Engineer: The target is spermidine synthase from Alicyclobacillus: MHDWIEVIEDGRVRQMRFGKRGGWQGAVDLARPDRPVFPYQRAFRGLVQTRPQLSSFLSIGVGAGTSLYHVRKAHPNYQLHGVEIDETVLGLAIEYFQAPTHKEADYWVGDGFAFVRSEMAEIYDLIFVDAYLKTRIYQPALATEVWDWLRAVLQPSGIIVYNIIASHYRAGQLRAFVRAGAERFASIVDLPVGVPWTSQNRLLIASDKLNLAGELKEALLCTDAAFVERSLWRARLRDLRGAVL

The starting minibinder is: MAADFLSGGTDPLPVEVDPDGIEMQLRLISRDPDRPDEPWVLLTLRDAARPGRVTTVVLPAADIDEYLDEYRRER

Analyst: Every structure and outcome here is computed, and none is measured.

Engineer: What happens with binder substitutions Asp4 to Gln, Val58 to Ala, Glu66 to Asp and Tyr67 to Trp?

Analyst: Predicted affinity falls sharply, and the binder finds no reliable placement. Originally, Asp4 meets the target's His102, Val58 its Thr88 and Leu92, and helix residues Glu66 and Tyr67 flank its Trp4. The blame can't be divided.

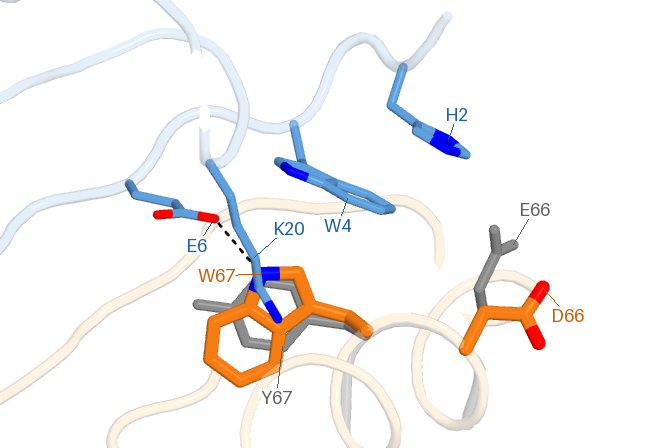
Tyr67 to Trp and Glu66 to Asp near target His2, Trp4 and Glu6, with old side chains gray, new ones orange and target residues blue. The close-ups each come from a single predicted structure, whose polar contacts are dashed; the text counts only contacts that most of the models share.

Engineer: And Val54 to Pro, Leu59 to Phe and Glu66 to Asp?

Analyst: Predicted binding is far weaker, again without a dependable pose. Val54 pairs backbones with target Glu9, which proline, lacking an amide hydrogen, could disrupt. Changing Leu59 and Glu66 may also disturb the fit around target Trp4.

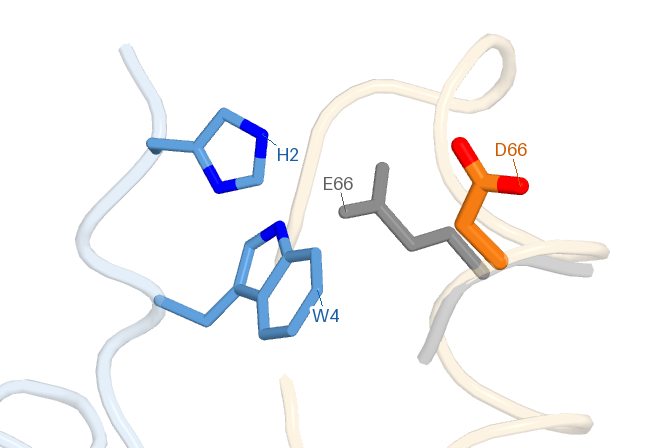
Glu66 to Asp, overlaid on the earlier pose, beside target His2 and Trp4.

Engineer: Ala3 to Ser?

Analyst: It is predicted to be tolerated, with no real change. Either loop residue only grazes target His102, so we keep the starting sequence.

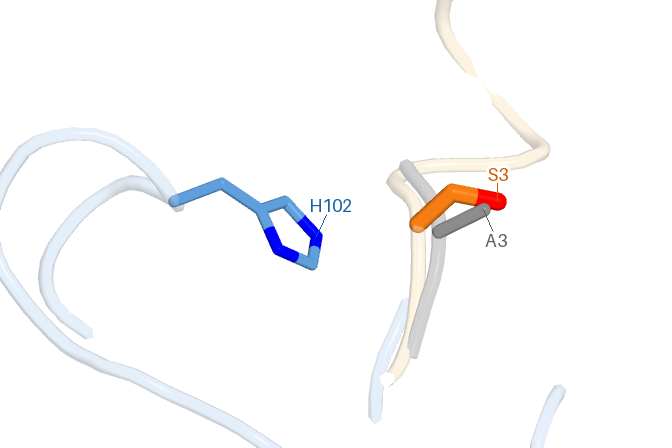
Ala3 to Ser near target His102.

Engineer: Thr56 to Tyr?

Analyst: Predicted affinity rises, making this the working design. This strand position keeps its backbone hydrogen bond to target Val7 and its contact with target Tyr96. The ring now also lies against Val7, probably burying more nonpolar surface, and binder Gly52 gains a backbone bond to target Gly11.

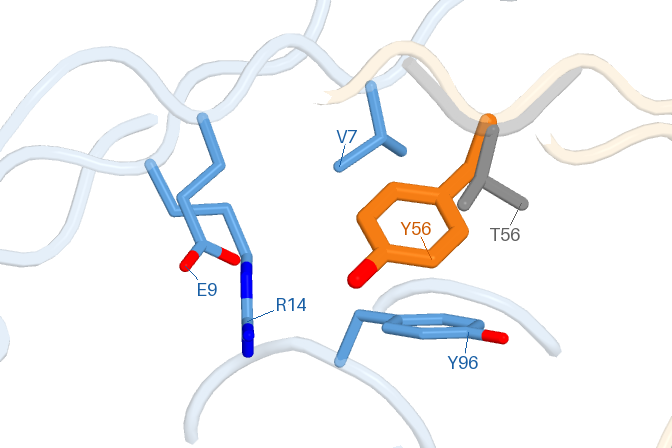
Thr56 to Tyr among target Val7, Glu9, Arg14 and Tyr96.

Engineer: Tyr67 to Phe?

Analyst: That is predicted to be severely damaging, leaving no trustworthy pose. Tyrosine rests against the target's Trp4 and Glu6 and hydrogen-bonds to that glutamate. Phenylalanine lacks only the hydroxyl, which suggests this bond is an anchor.

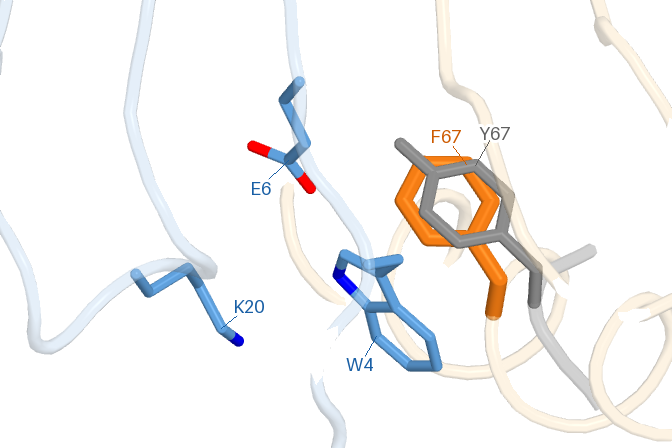
Tyr67 to Phe near target Trp4, Glu6 and Lys20.

Engineer: What about Leu6 to Phe, Val54 to Thr, Thr55 to Val and Asp69 to Ala?

Analyst: The combination outperforms the working design in silico and replaces it. Phe6, in a loop, covers the same target helix residues as leucine: Gly91, Leu92 and Glu95. Thr54 keeps the backbone pairing, while position 55 still only brushes the target and 69 stays clear. Binder Met1 gains contact with target Trp108, and binder Asp63 bonds to target His2, but no single substitution can be credited.

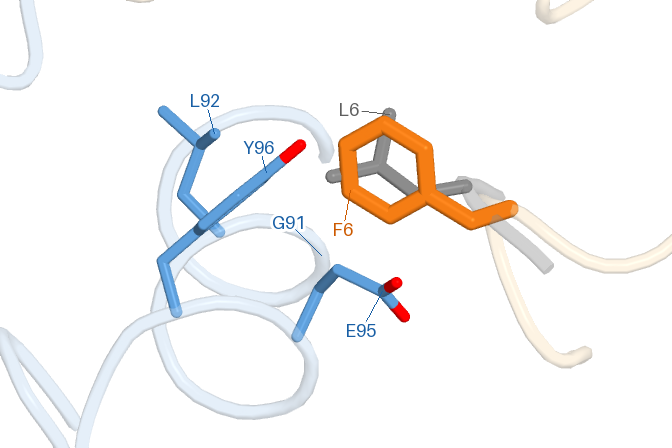
Leu6 to Phe beside target Gly91, Leu92, Glu95 and Tyr96.

Engineer: Asp4 to Ser, Phe5 to His, Asp63 to Glu and Tyr67 to Met?

Analyst: Predicted binding is much weaker, and the binder shifts. His5 gives up phenylalanine's contacts with target Glu87, Thr88 and Gly91, and Ser4 only skims target His102. Glu63 loses target Trp4, and Met67 loses target Glu6. Binder Ala2 also unpairs from target Tyr107, so several footholds go together.

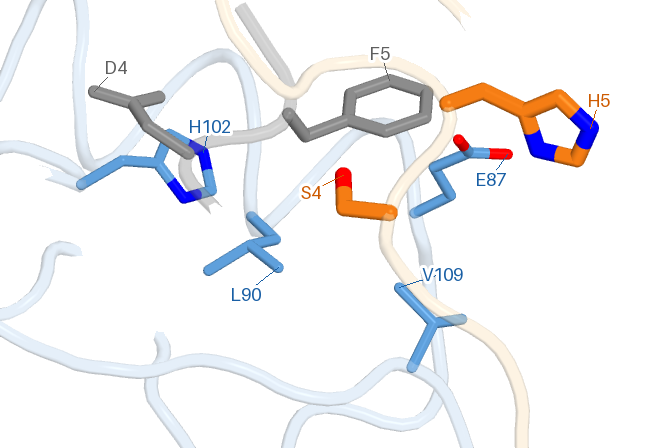
Asp4 to Ser and Phe5 to His, with the old binder overlaid on the new pose, near target Glu87, Leu90, His102 and Val109.

Engineer: Asp4 to Leu, Thr54 to Val, Tyr56 to Gln and Leu59 to Tyr?

Analyst: Predicted affinity drops steeply, with no credible pose. Losing the Tyr56 ring from target Val7 and Tyr96 is one plausible cause, though the contacts of Asp4 with target His102 and Leu59 with target Trp4 are also at stake.

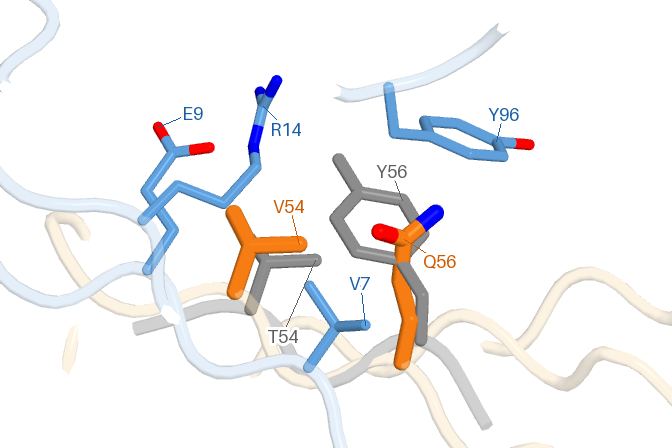
Tyr56 to Gln and Thr54 to Val near target Val7, Glu9, Arg14 and Tyr96.

Engineer: Leu42 to Arg, Tyr67 to His and Glu70 to Pro?

Analyst: This design badly underperforms in silico, and its placement is uncertain. Arginine puts a charge where leucine met target Tyr96, and histidine may not reach target Glu6. Proline removes Glu70's salt bridge to target Lys20 and could kink the binder's helix.

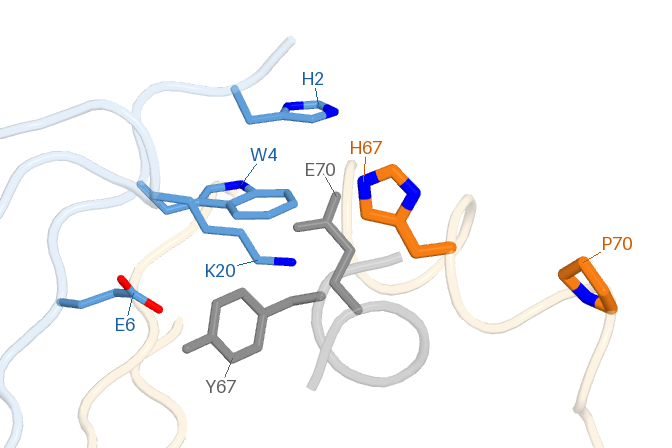
Tyr67 to His and Glu70 to Pro, overlaid on the earlier pose, near target His2, Trp4, Glu6 and Lys20.

Engineer: Asp4 to Gln by itself?

Analyst: It is predicted to weaken binding. Glutamine still touches target His102, but binder Met1 loses target Trp108 and binder Asp63 its bond to target His2. Aspartate's charge or shorter reach may help position the loop.

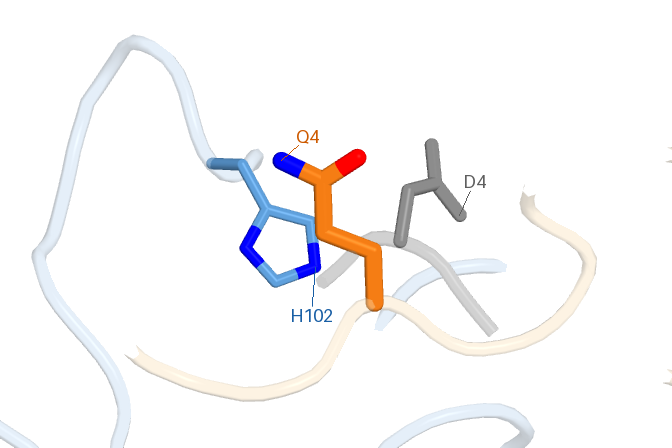
Asp4 to Gln beside target His102.

Engineer: Leu26 to Thr?

Analyst: Predicted affinity is about level. Neither residue holds a contact with the target from this strand, and the working design keeps leucine.

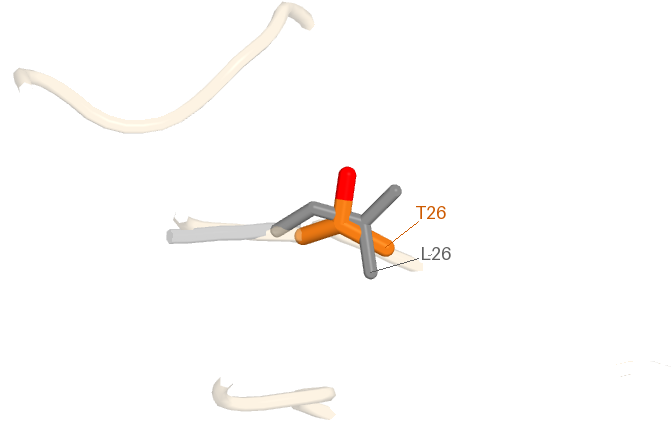
Leu26 to Thr, with no target residue close enough to draw.

Engineer: Arg27 to Lys, Leu42 to Ala, Asp63 to Glu and Glu70 to Leu?

Analyst: Predicted binding is weaker. Lys27 loses only a faint touch on target Glu95, but Ala42 hardly reaches target Tyr96. Glu63 bonds to target Trp4 but no longer His2, and Leu70 cannot form the salt bridge to target Lys20. Binder Val58 also loses its backbone bond to target Ile5. These losses probably add up.

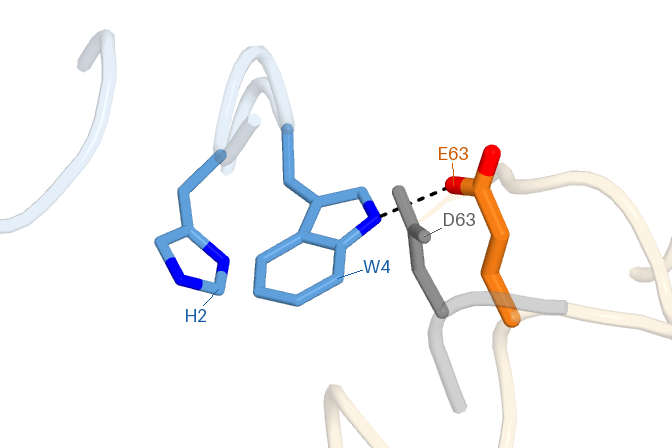
Asp63 to Glu near target His2 and Trp4.

Engineer: Glu16 to Val?

Analyst: Predicted binding is essentially unchanged. This strand position is outside the interface before and after, and glutamate stays.

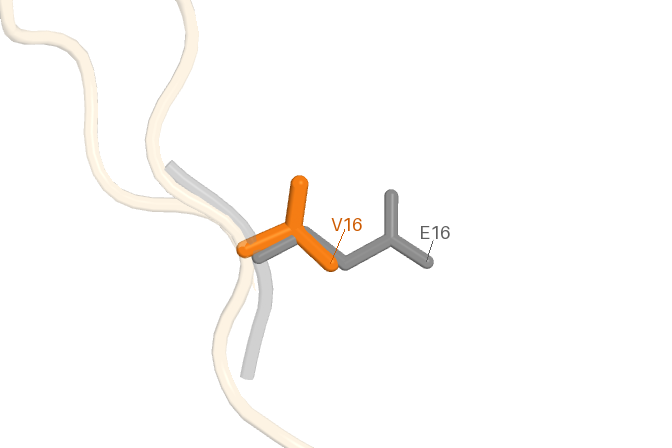
Glu16 to Val, with no target residue in drawing range.

Engineer: Phe6 to His, Gly52 to Arg, Val55 to Tyr and Val58 to Thr?

Analyst: Predicted affinity falls, despite new contacts: Arg52 forms a salt bridge with target Asp10, and Tyr55 leans on target Ile8. Thr58 keeps valine's contacts, though it is more polar beside target Leu92. His6 leaves the target's helix and binder Ala2 unpairs from target Tyr107, so a loosened N-terminal loop may outweigh the gains.

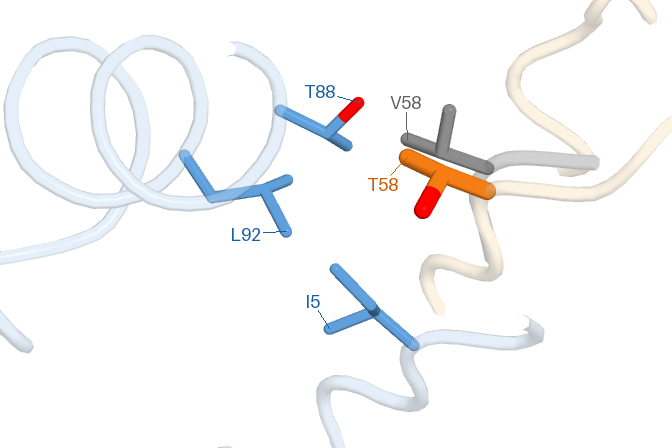
Val58 to Thr near target Ile5, Thr88 and Leu92.

Engineer: Leu26 to Thr, Arg35 to Asp and Trp40 to Arg?

Analyst: Together they are predicted to strengthen binding, and all three are kept. Trp40 had no lasting target contact, whereas Arg40 reaches from its strand to form a salt bridge with target Glu87 and a hydrogen bond with Thr88. Positions 26 and 35 stay off the interface, and Thr26 alone was neutral, so arginine is the likeliest cause, though it was never tested separately.

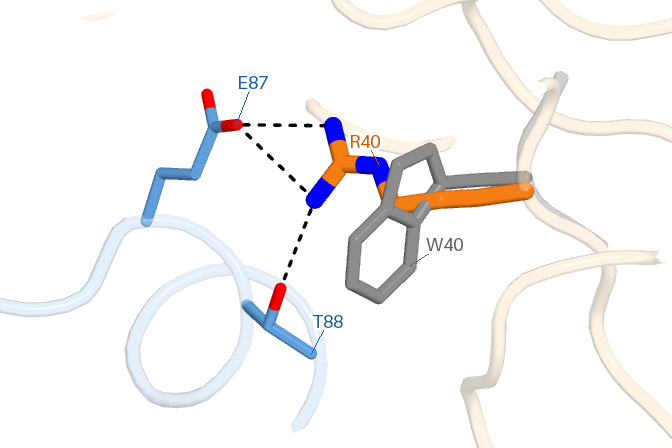
Trp40 to Arg beside target Glu87 and Thr88.

Engineer: Which design is best overall?

Analyst: That one, with predicted binding far stronger than at the start: MAADFFSGGTDPLPVEVDPDGIEMQTRLISRDPDDPDEPRVLLTLRDAARPGRTVYVVLPAADIDEYLAEYRRER

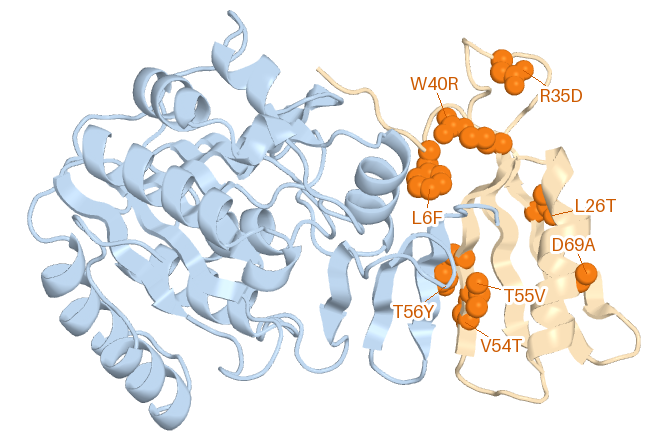
The final complex, target pale blue and binder pale orange, with side chains that differ from the start as orange spheres.

Engineer: So what does this target want from a binder?

Analyst: The predictions favor a strand that pairs with the target's Ile5 to Gly11 through binder positions 52, 54, 56 and 58. Tyr56 and Leu42 supply ring and nonpolar contacts at target Tyr96, and Val58 covers target Thr88 and Leu92. Around target Trp4, they favor Leu59 and a helix bearing Asp63, Glu66 and especially Tyr67, whose hydroxyl appears to hold target Glu6.

The N-terminal loop does best with Ala2 paired to target Tyr107, aspartate at 4, and phenylalanines at 5 and 6 against the target's helix. Complementary charges also appear to help: Arg40 opposite target Glu87, and a glutamate at 70 or 74 near target Lys20.

They argue against replacing Tyr67 or Asp4 and, on the less certain evidence of combined substitutions, against histidine at 5 or 6, a small or charged residue at 42, and proline in the pairing strand or the helix.